Engineer: The binder covers a surface of helices, strands and loops on a nuclear transport factor 2 family protein from Actinomycetes.

The target's sequence is: MAFTLERLHDEDAITRLIFAYCTGIDSGNFDDTARLFTQGTWFLNPETPCSGFEAVSTFLHENVILYGDVPATRHTVSNIRIDISDDRSRAQVRSYVIVFQSVPGAAPHIMFQGAYDDTFARTNGQWHFHERRIETDGTADMSLHLKSVQAVGS

The starting design, a 69-residue minibinder, is: SRARAARLIRFLRQQLAALPPGSPKYRVLLEKLRQAERAYRTGDDEILDNASRVESSSGRVFDLDANGW

The predicted pose of the binder on its target:
Amino acid sequence: MAFTLERLHDEDAITRLIFAYCTGIDSGNFDDTARLFTQGTWFLNPETPCSGFEAVSTFLHENVILYGDVPATRHTVSNIRIDISDDRSRAQVRSYVIVFQSVPGAAPHIMFQGAYDDTFARTNGQWHFHERRIETDGTADMSLHLKSVQAVGS
Amino acid sequence: SRARAARLIRFLRQQLAALPPGSPKYRVLLEKLRQAERAYRTGDDEILDNASRVESSSGRVFDLDANGW
Repeated sequence: MAFTLERLHDEDAITRLIFAYCTGIDSGNFDDTARLFTQGTWFLNPETPCSGFEAVSTFLHENVILYGDVPATRHTVSNIRIDISDDRSRAQVRSYVIVFQSVPGAAPHIMFQGAYDDTFARTNGQWHFHERRIETDGTADMSLHLKSVQAVGS
Repeated sequence: SRARAARLIRFLRQQLAALPPGSPKYRVLLEKLRQAERAYRTGDDEILDNASRVESSSGRVFDLDANGW
């Protein structure tokens, strides 16, 4: 595939969306992350779609534990591979994700290791998430991050 | 389904590995693991639904298999 200025701009726009997901959650600005899925679907597992702003916003606000105003996490995304369709209407993206957490007073630990399997669409000249699927390699004690796990045995 | 059960089993084993044995949370997660294993063997999705379900003290209901990050 030949390098073009359009392809550079496409890859930059897609990369900014990937990072906006991370910064929205890590800063406790869950609606910023949810807004990325206004025209898309975030899969909570292979069988459970979370489609649109309202569904994603509700899930994040109801499930993520906050320490003050932040979840004390750092989503780090690397090894980003972007495949853009010839007509620039769709993109497939694969990446690694490692999420660190350091609750107040504690050293950082790896909370989650996995990968994102994403698709993006371009509508009216703008890229946006179409689907995000998450491949889980492993998790640590999720009771520090998820109210669902925190509630067990309480 | 078997895939859903296997995913929940793996998650529960990871949580149990991170917890002190004998704690209240450990005991509840261990029972849920046994239920998920039973669901895997029998194909009974009602057992699986019960295994993944958590109700908080405030009455909110959560799904342990809904773990988007």

How do the two meet?

Analyst: Every structure and binding effect here is computed, with none measured. The binder's first helix lies along target residues T136 to M142, its second helix and two strands gather around target K147 to V152, and its terminal loop runs past target L44 toward Y21 and F112.

Engineer: What happens to affinity when Q14R is introduced into the binder's first helix?

Analyst: Predicted affinity falls sharply. Q14 rests against target G138 and hydrogen bonds to both the backbone and side chain of T139. The variant has no reliable placement, so I can only infer that the longer, charged arginine fits poorly so close to the target's backbone. The starting sequence remains the working design, the one each trial builds on and is compared with.

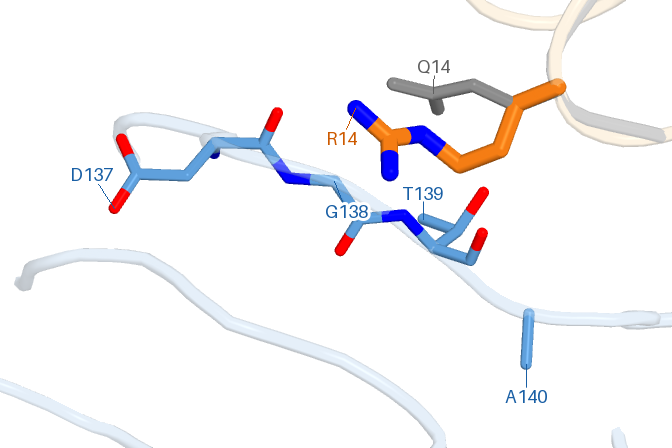
Q14R is overlaid on the earlier pose, with the old side chain gray, the new one orange and target D137, G138, T139 and A140 blue. Only one of the repeated predictions is pictured each time, with dashes for its possible hydrogen bonds; the discussion ignores those that don't recur across predictions.

Engineer: So if I introduce L29M in the second helix, does binding go down?

Analyst: No, it is predicted to hold steady. Both side chains touch target V152, which suggests that either supplies enough hydrophobic surface. Binder R60 gains a salt bridge to target E62 without evident benefit, and L29 stays.

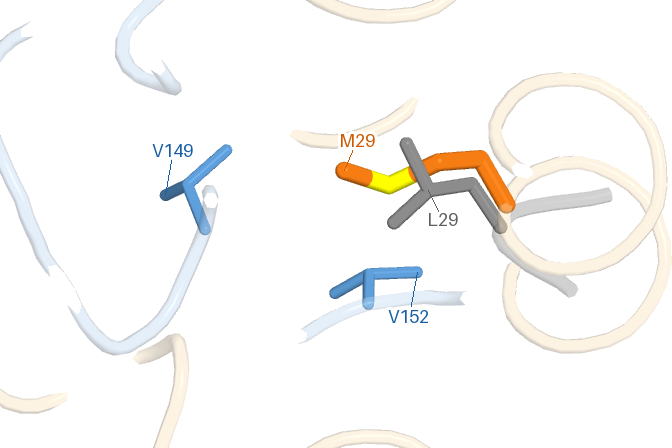
L29M is shown beside target V149 and V152.

Engineer: What does R7P/Q15R, in the first helix, do to affinity?

Analyst: Lowers it greatly, by prediction, and leaves the binding mode uncertain. R7 touches target N45 and P46 and pairs with E47, while Q15 hydrogen bonds to target T139 and the backbone of A140 and M142. Proline may distort the helix and arginine may disrupt those bonds, but this trial cannot separate the two.

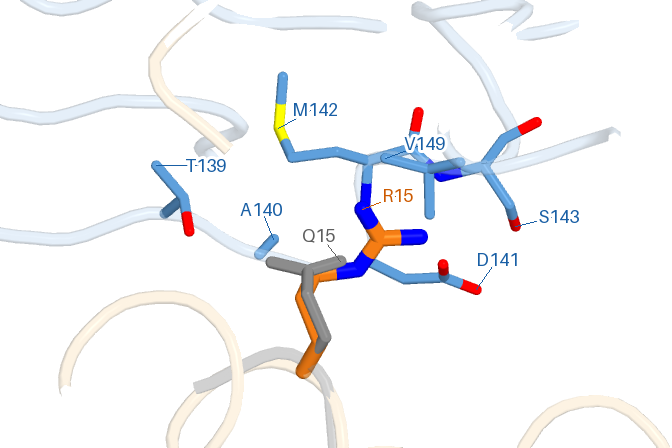
Q15R is overlaid on the earlier pose near target T139, A140 and M142.

Engineer: What happens to affinity with R7Y?

Analyst: Modelled affinity holds steady. Tyrosine gives up the salt bridge to target E47 but still lies against N45 and P46, and binder S1 picks up a hydrogen bond to E47. The salt bridge therefore looks replaceable, though with no improvement the working design keeps R7.

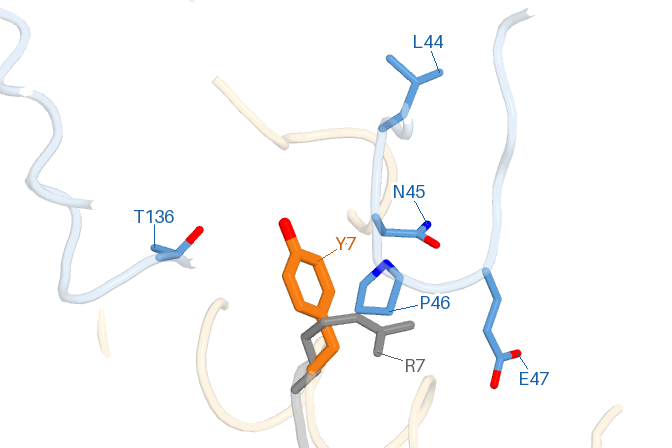
R7Y is shown with target N45, P46 and E47.

Engineer: If I introduce R60Y/L64H, does binding go down?

Analyst: Yes, predicted binding drops steeply. R60, in the second strand, hydrogen bonds to the backbone of target E62, and L64, in the terminal loop, sits against target S148 and V149. The more polar histidine may suit that patch poorly, but there is no dependable structure, and either substitution could be responsible.

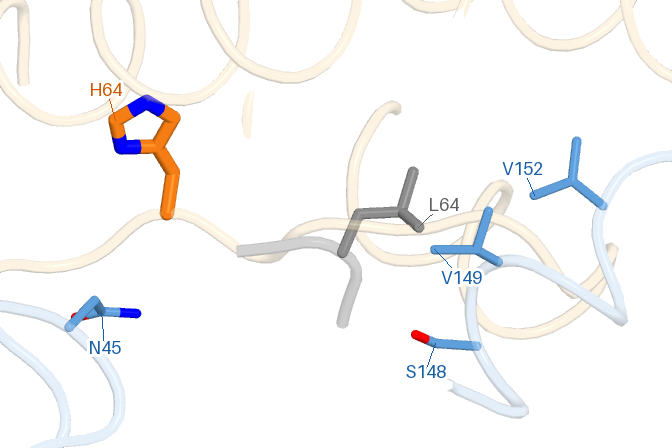
L64H is overlaid on the earlier pose near target S148, V149 and V152.

Engineer: What does F11K/W69I do to affinity?

Analyst: Lowers it severely in the prediction, with no trustworthy arrangement of the complex. F11, in the first helix, covers target M142 and V149, and the terminal W69 touches target F112, T139 and M142. Putting lysine's charge on a hydrophobic patch is plausibly costly, although two aromatic side chains disappear together here.

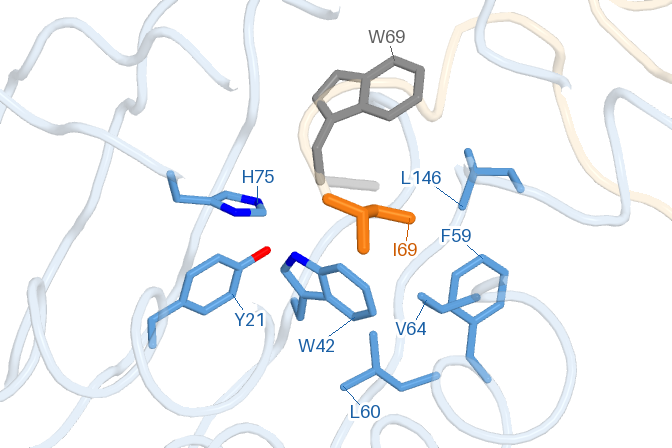
W69I is shown with target Y21, W42, F59 and L146.

Engineer: What happens to affinity when R7M goes in?

Analyst: Computed affinity falls. Methionine keeps the contact with target P46 but loses both N45 and the salt bridge to E47. Since tyrosine manages without that bridge, the reduced packing is the likelier cause.

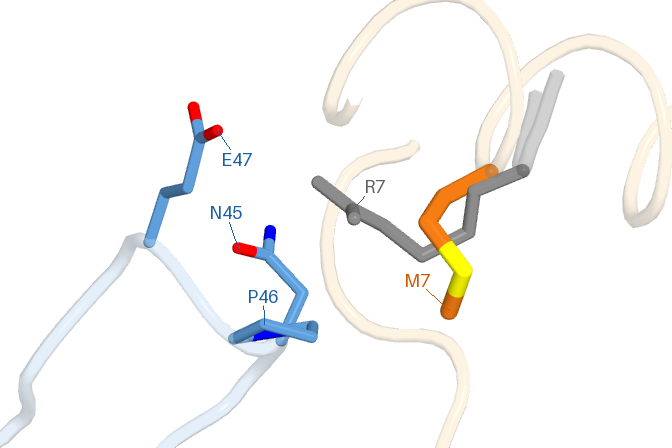
R7M is shown beside target N45, P46 and E47.

Engineer: So if I introduce R7K, does binding go down?

Analyst: Yes, it is expected to drop. Lysine preserves the charge, yet like methionine it touches only target P46. Arginine and tyrosine both end in broad, flat groups and both reach target N45, so shape may matter more than charge in this design.

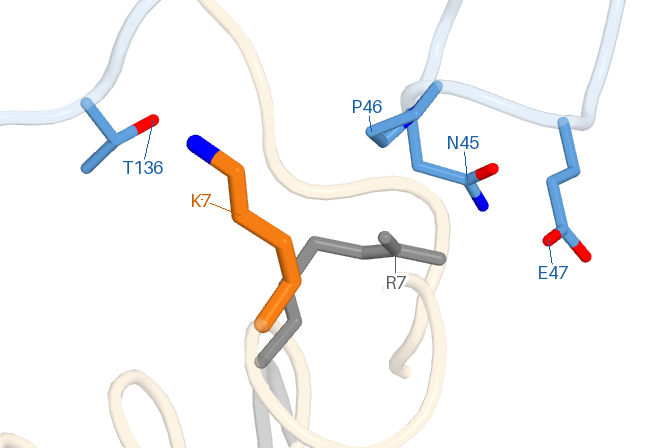
R7K is shown with target N45, P46, E47 and T136.

Engineer: What does K25R, in the second helix, do to affinity?

Analyst: Raises it, according to the prediction, and R25 enters the working design. Both residues touch target S143 and V152 and hydrogen bond to the backbone of V149, Q150 and V152. Arginine's guanidinium group may engage those carbonyls with better geometry, but the unchanged partners leave the gain largely unexplained. Elsewhere, binder R10 adds a hydrogen bond to the backbone of target D137.

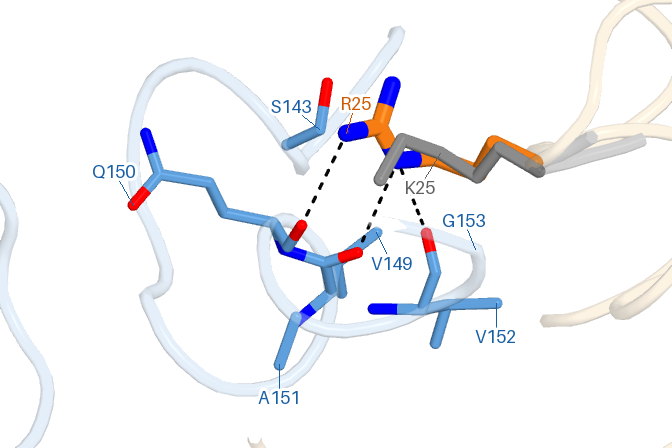
K25R is shown with target S143, V149, Q150 and V152.

Engineer: What happens to affinity when D65E/A66F is introduced into the terminal loop?

Analyst: Predicted affinity rises, and both substitutions are carried forward. A66 touches only target L44, whereas phenylalanine spans L44, T48 and F59. E65 keeps its backbone hydrogen bond to target N45, gives up aspartate's other contacts there, and is no longer close to the negative charge of target E47.

The surroundings shift too: binder W69 gains contact with target I25, W42 and F59, while binder R7 leaves target N45. Wider hydrophobic coverage and less repulsion could both help, and neither substitution can take the credit alone.

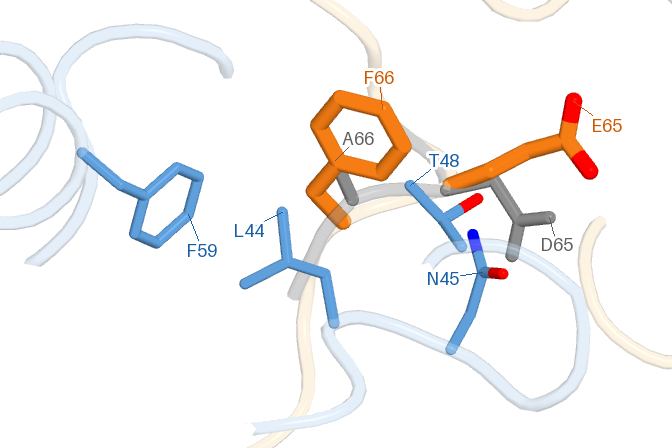
D65E/A66F is shown with target L44, N45, T48 and F59.

Engineer: If I now introduce F66E, does binding go down?

Analyst: Yes, modelled binding drops a long way, and the binder can no longer be placed with confidence. Glutamate replaces the ring lying against target L44, T48 and F59 with a charge that is costly to remove from water. That suggests this patch prefers a nonpolar partner, and F66 stays.

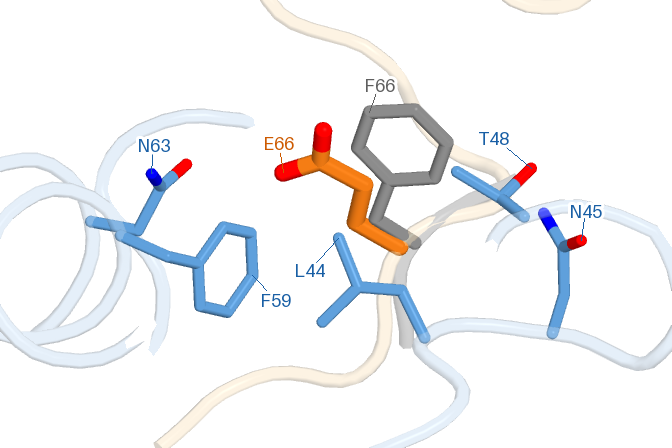
F66E is overlaid on the earlier pose near target L44, T48 and F59.

Engineer: What does W69I alone do to affinity?

Analyst: Raises it in the prediction, so I69 joins the working design. Tryptophan touches a broad pocket that includes target I25, W42, F59, F112 and L146. Isoleucine settles against target F112 and I134, and its backbone hydrogen bonds to Y21 instead of Y116. Binder N67 also gains a backbone pairing with target L44, contact with I134 and a hydrogen bond to T136.

The smaller side chain may let the whole loop seat better. This also points toward F11K as the trouble in F11K/W69I, though the rest of the binder has changed since that trial.

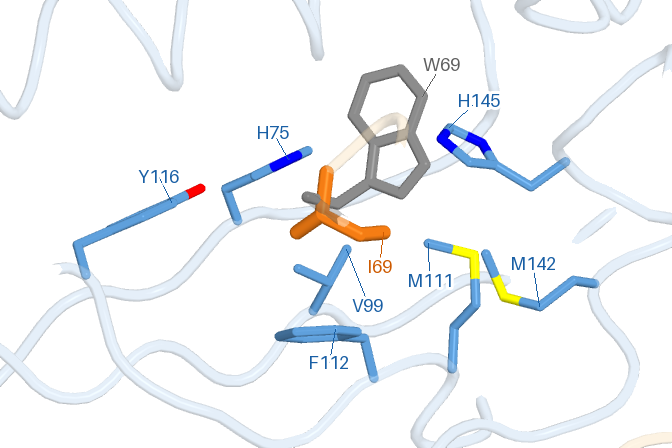
W69I is shown with target H75, F112, Y116 and H145.

Engineer: What happens to affinity with F11L?

Analyst: Computed affinity falls. Leucine loses phenylalanine's contacts with target M142 and V149 and only grazes T139. Being hydrophobic seems insufficient here without the ring's reach and breadth.

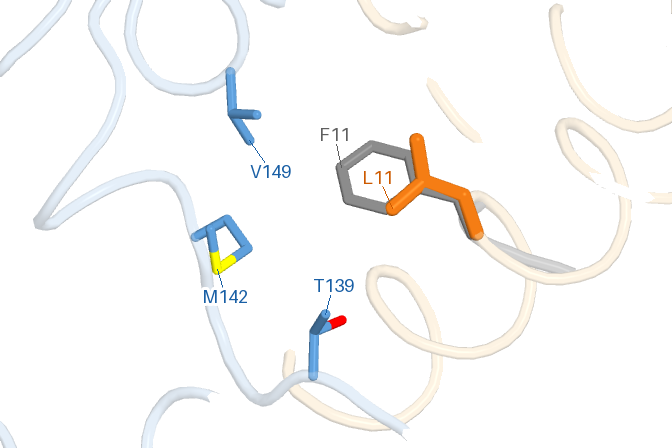
F11L is shown beside target T139, M142 and V149.

Engineer: So if I introduce Q15E/A18S in the first helix, does binding go down?

Analyst: Yes, it is predicted to drop. E15 still hydrogen bonds to the target's backbone, now at D141 and M142, but loses the bonds to T139 and A140 and brings a negative charge near D141. S18 only brushes that aspartate, where alanine rests against it. Repulsion, altered hydrogen bonding and looser packing could each contribute.

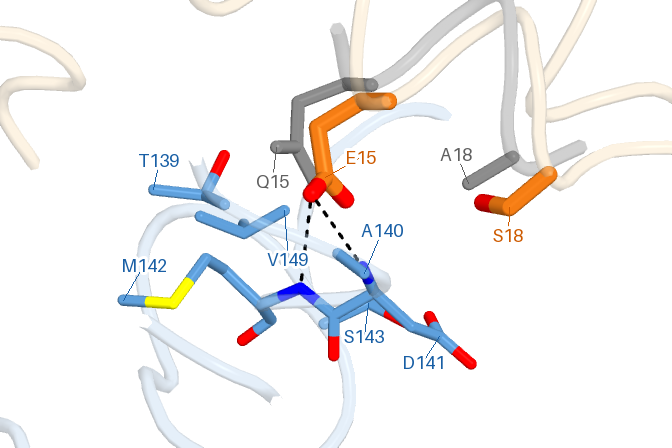
Q15E/A18S is shown with target T139, A140, D141 and M142.

Engineer: What does L29M/F62A do to affinity?

Analyst: Lowers it, as modelled. M29 still touches target V152. F62, in the second strand, lies across target N63, K147, S148 and A151, while alanine reaches only S148. Because L29M alone makes little difference in the starting design, losing the ring is the probable cause.

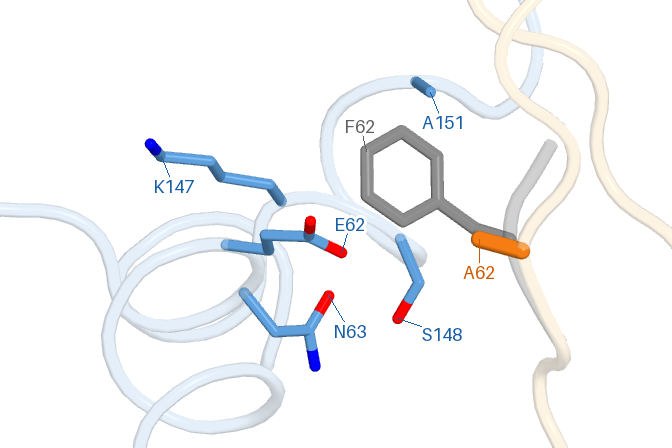
F62A is shown with target N63, K147, S148 and A151.

Engineer: What happens to affinity when N67I/I69R goes into the terminal loop?

Analyst: Predicted affinity falls. I67 keeps the backbone pairing with target L44 but loses asparagine's contact with I134 and hydrogen bond to T136. R69 still touches target F112 and I134 and adds hydrogen bonds to H75, Y116 and H145. Those may not repay the cost of putting a charge in a largely hydrophobic pocket, or the loss of N67 may dominate.

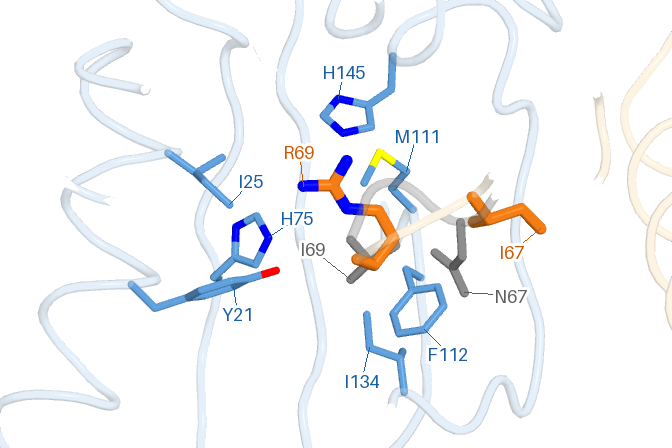
N67I/I69R is shown with target Y21, H75, F112, I134 and H145.

Engineer: And if I introduce F11N, does binding go down?

Analyst: Yes, expected binding drops sharply. Like leucine, asparagine leaves target M142 and V149 and scarcely reaches T139. In addition, binder R10 loses its hold on target D137, and binder Q15 its hydrogen bond to target T139. A small polar residue here appears to unsettle its neighbours along the helix.

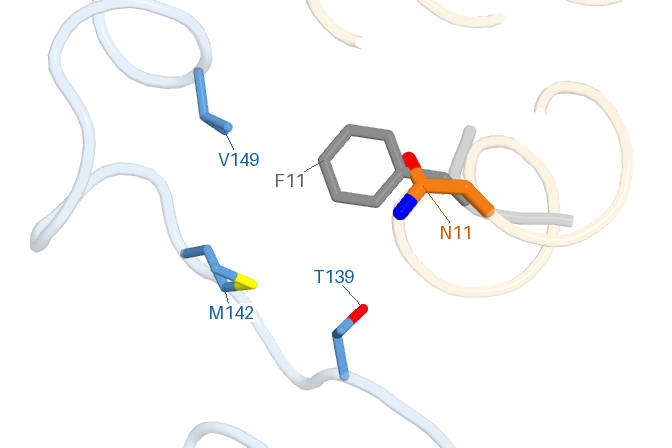
F11N is shown near target T139, M142 and V149.

Engineer: Which design comes out best overall?

Analyst: The one carrying K25R/D65E/A66F/W69I. It is predicted to bind far better than the start, and its interface is modelled with confidence.

Its sequence is: SRARAARLIRFLRQQLAALPPGSPRYRVLLEKLRQAERAYRTGDDEILDNASRVESSSGRVFDLEFNGI

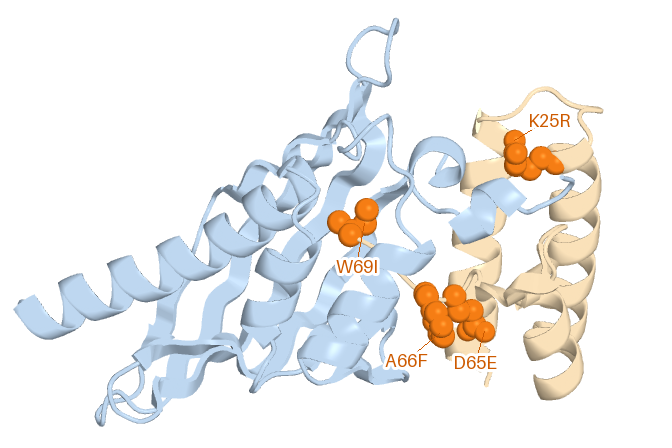
The whole final complex is shown with the target pale blue, the binder pale orange and the side chains that differ from the start as orange spheres.

Engineer: So what does this target want from a binder?

Analyst: The predictions favor aromatic rings at three binder positions: F11 over target M142 and V149, F62 across target N63, K147, S148 and A151, and F66 against target L44, T48 and F59. The case for F66 comes with E65, whose own contribution is unresolved. At binder position 69 they favor a compact hydrophobic residue beside target F112 and I134, even though tryptophan touches more of the pocket.

They also favor polar groups that meet the target's exposed backbone: binder Q14 and Q15 along target T139 to M142, and binder R25 at target V149, Q150 and V152. Binder N67 links to target L44 and T136, though the evidence for both N67 and Q15 comes from paired substitutions. There is some freedom at binder position 7, for arginine or tyrosine, and at 29, for leucine or methionine.

The predictions argue against shrinking those three rings or replacing them with polar or charged groups, against arginine at binder position 14, and against methionine or lysine at 7. Less certainly, they discourage proline in the first helix, a charge at 15 or 69, and the R60Y/L64H pair.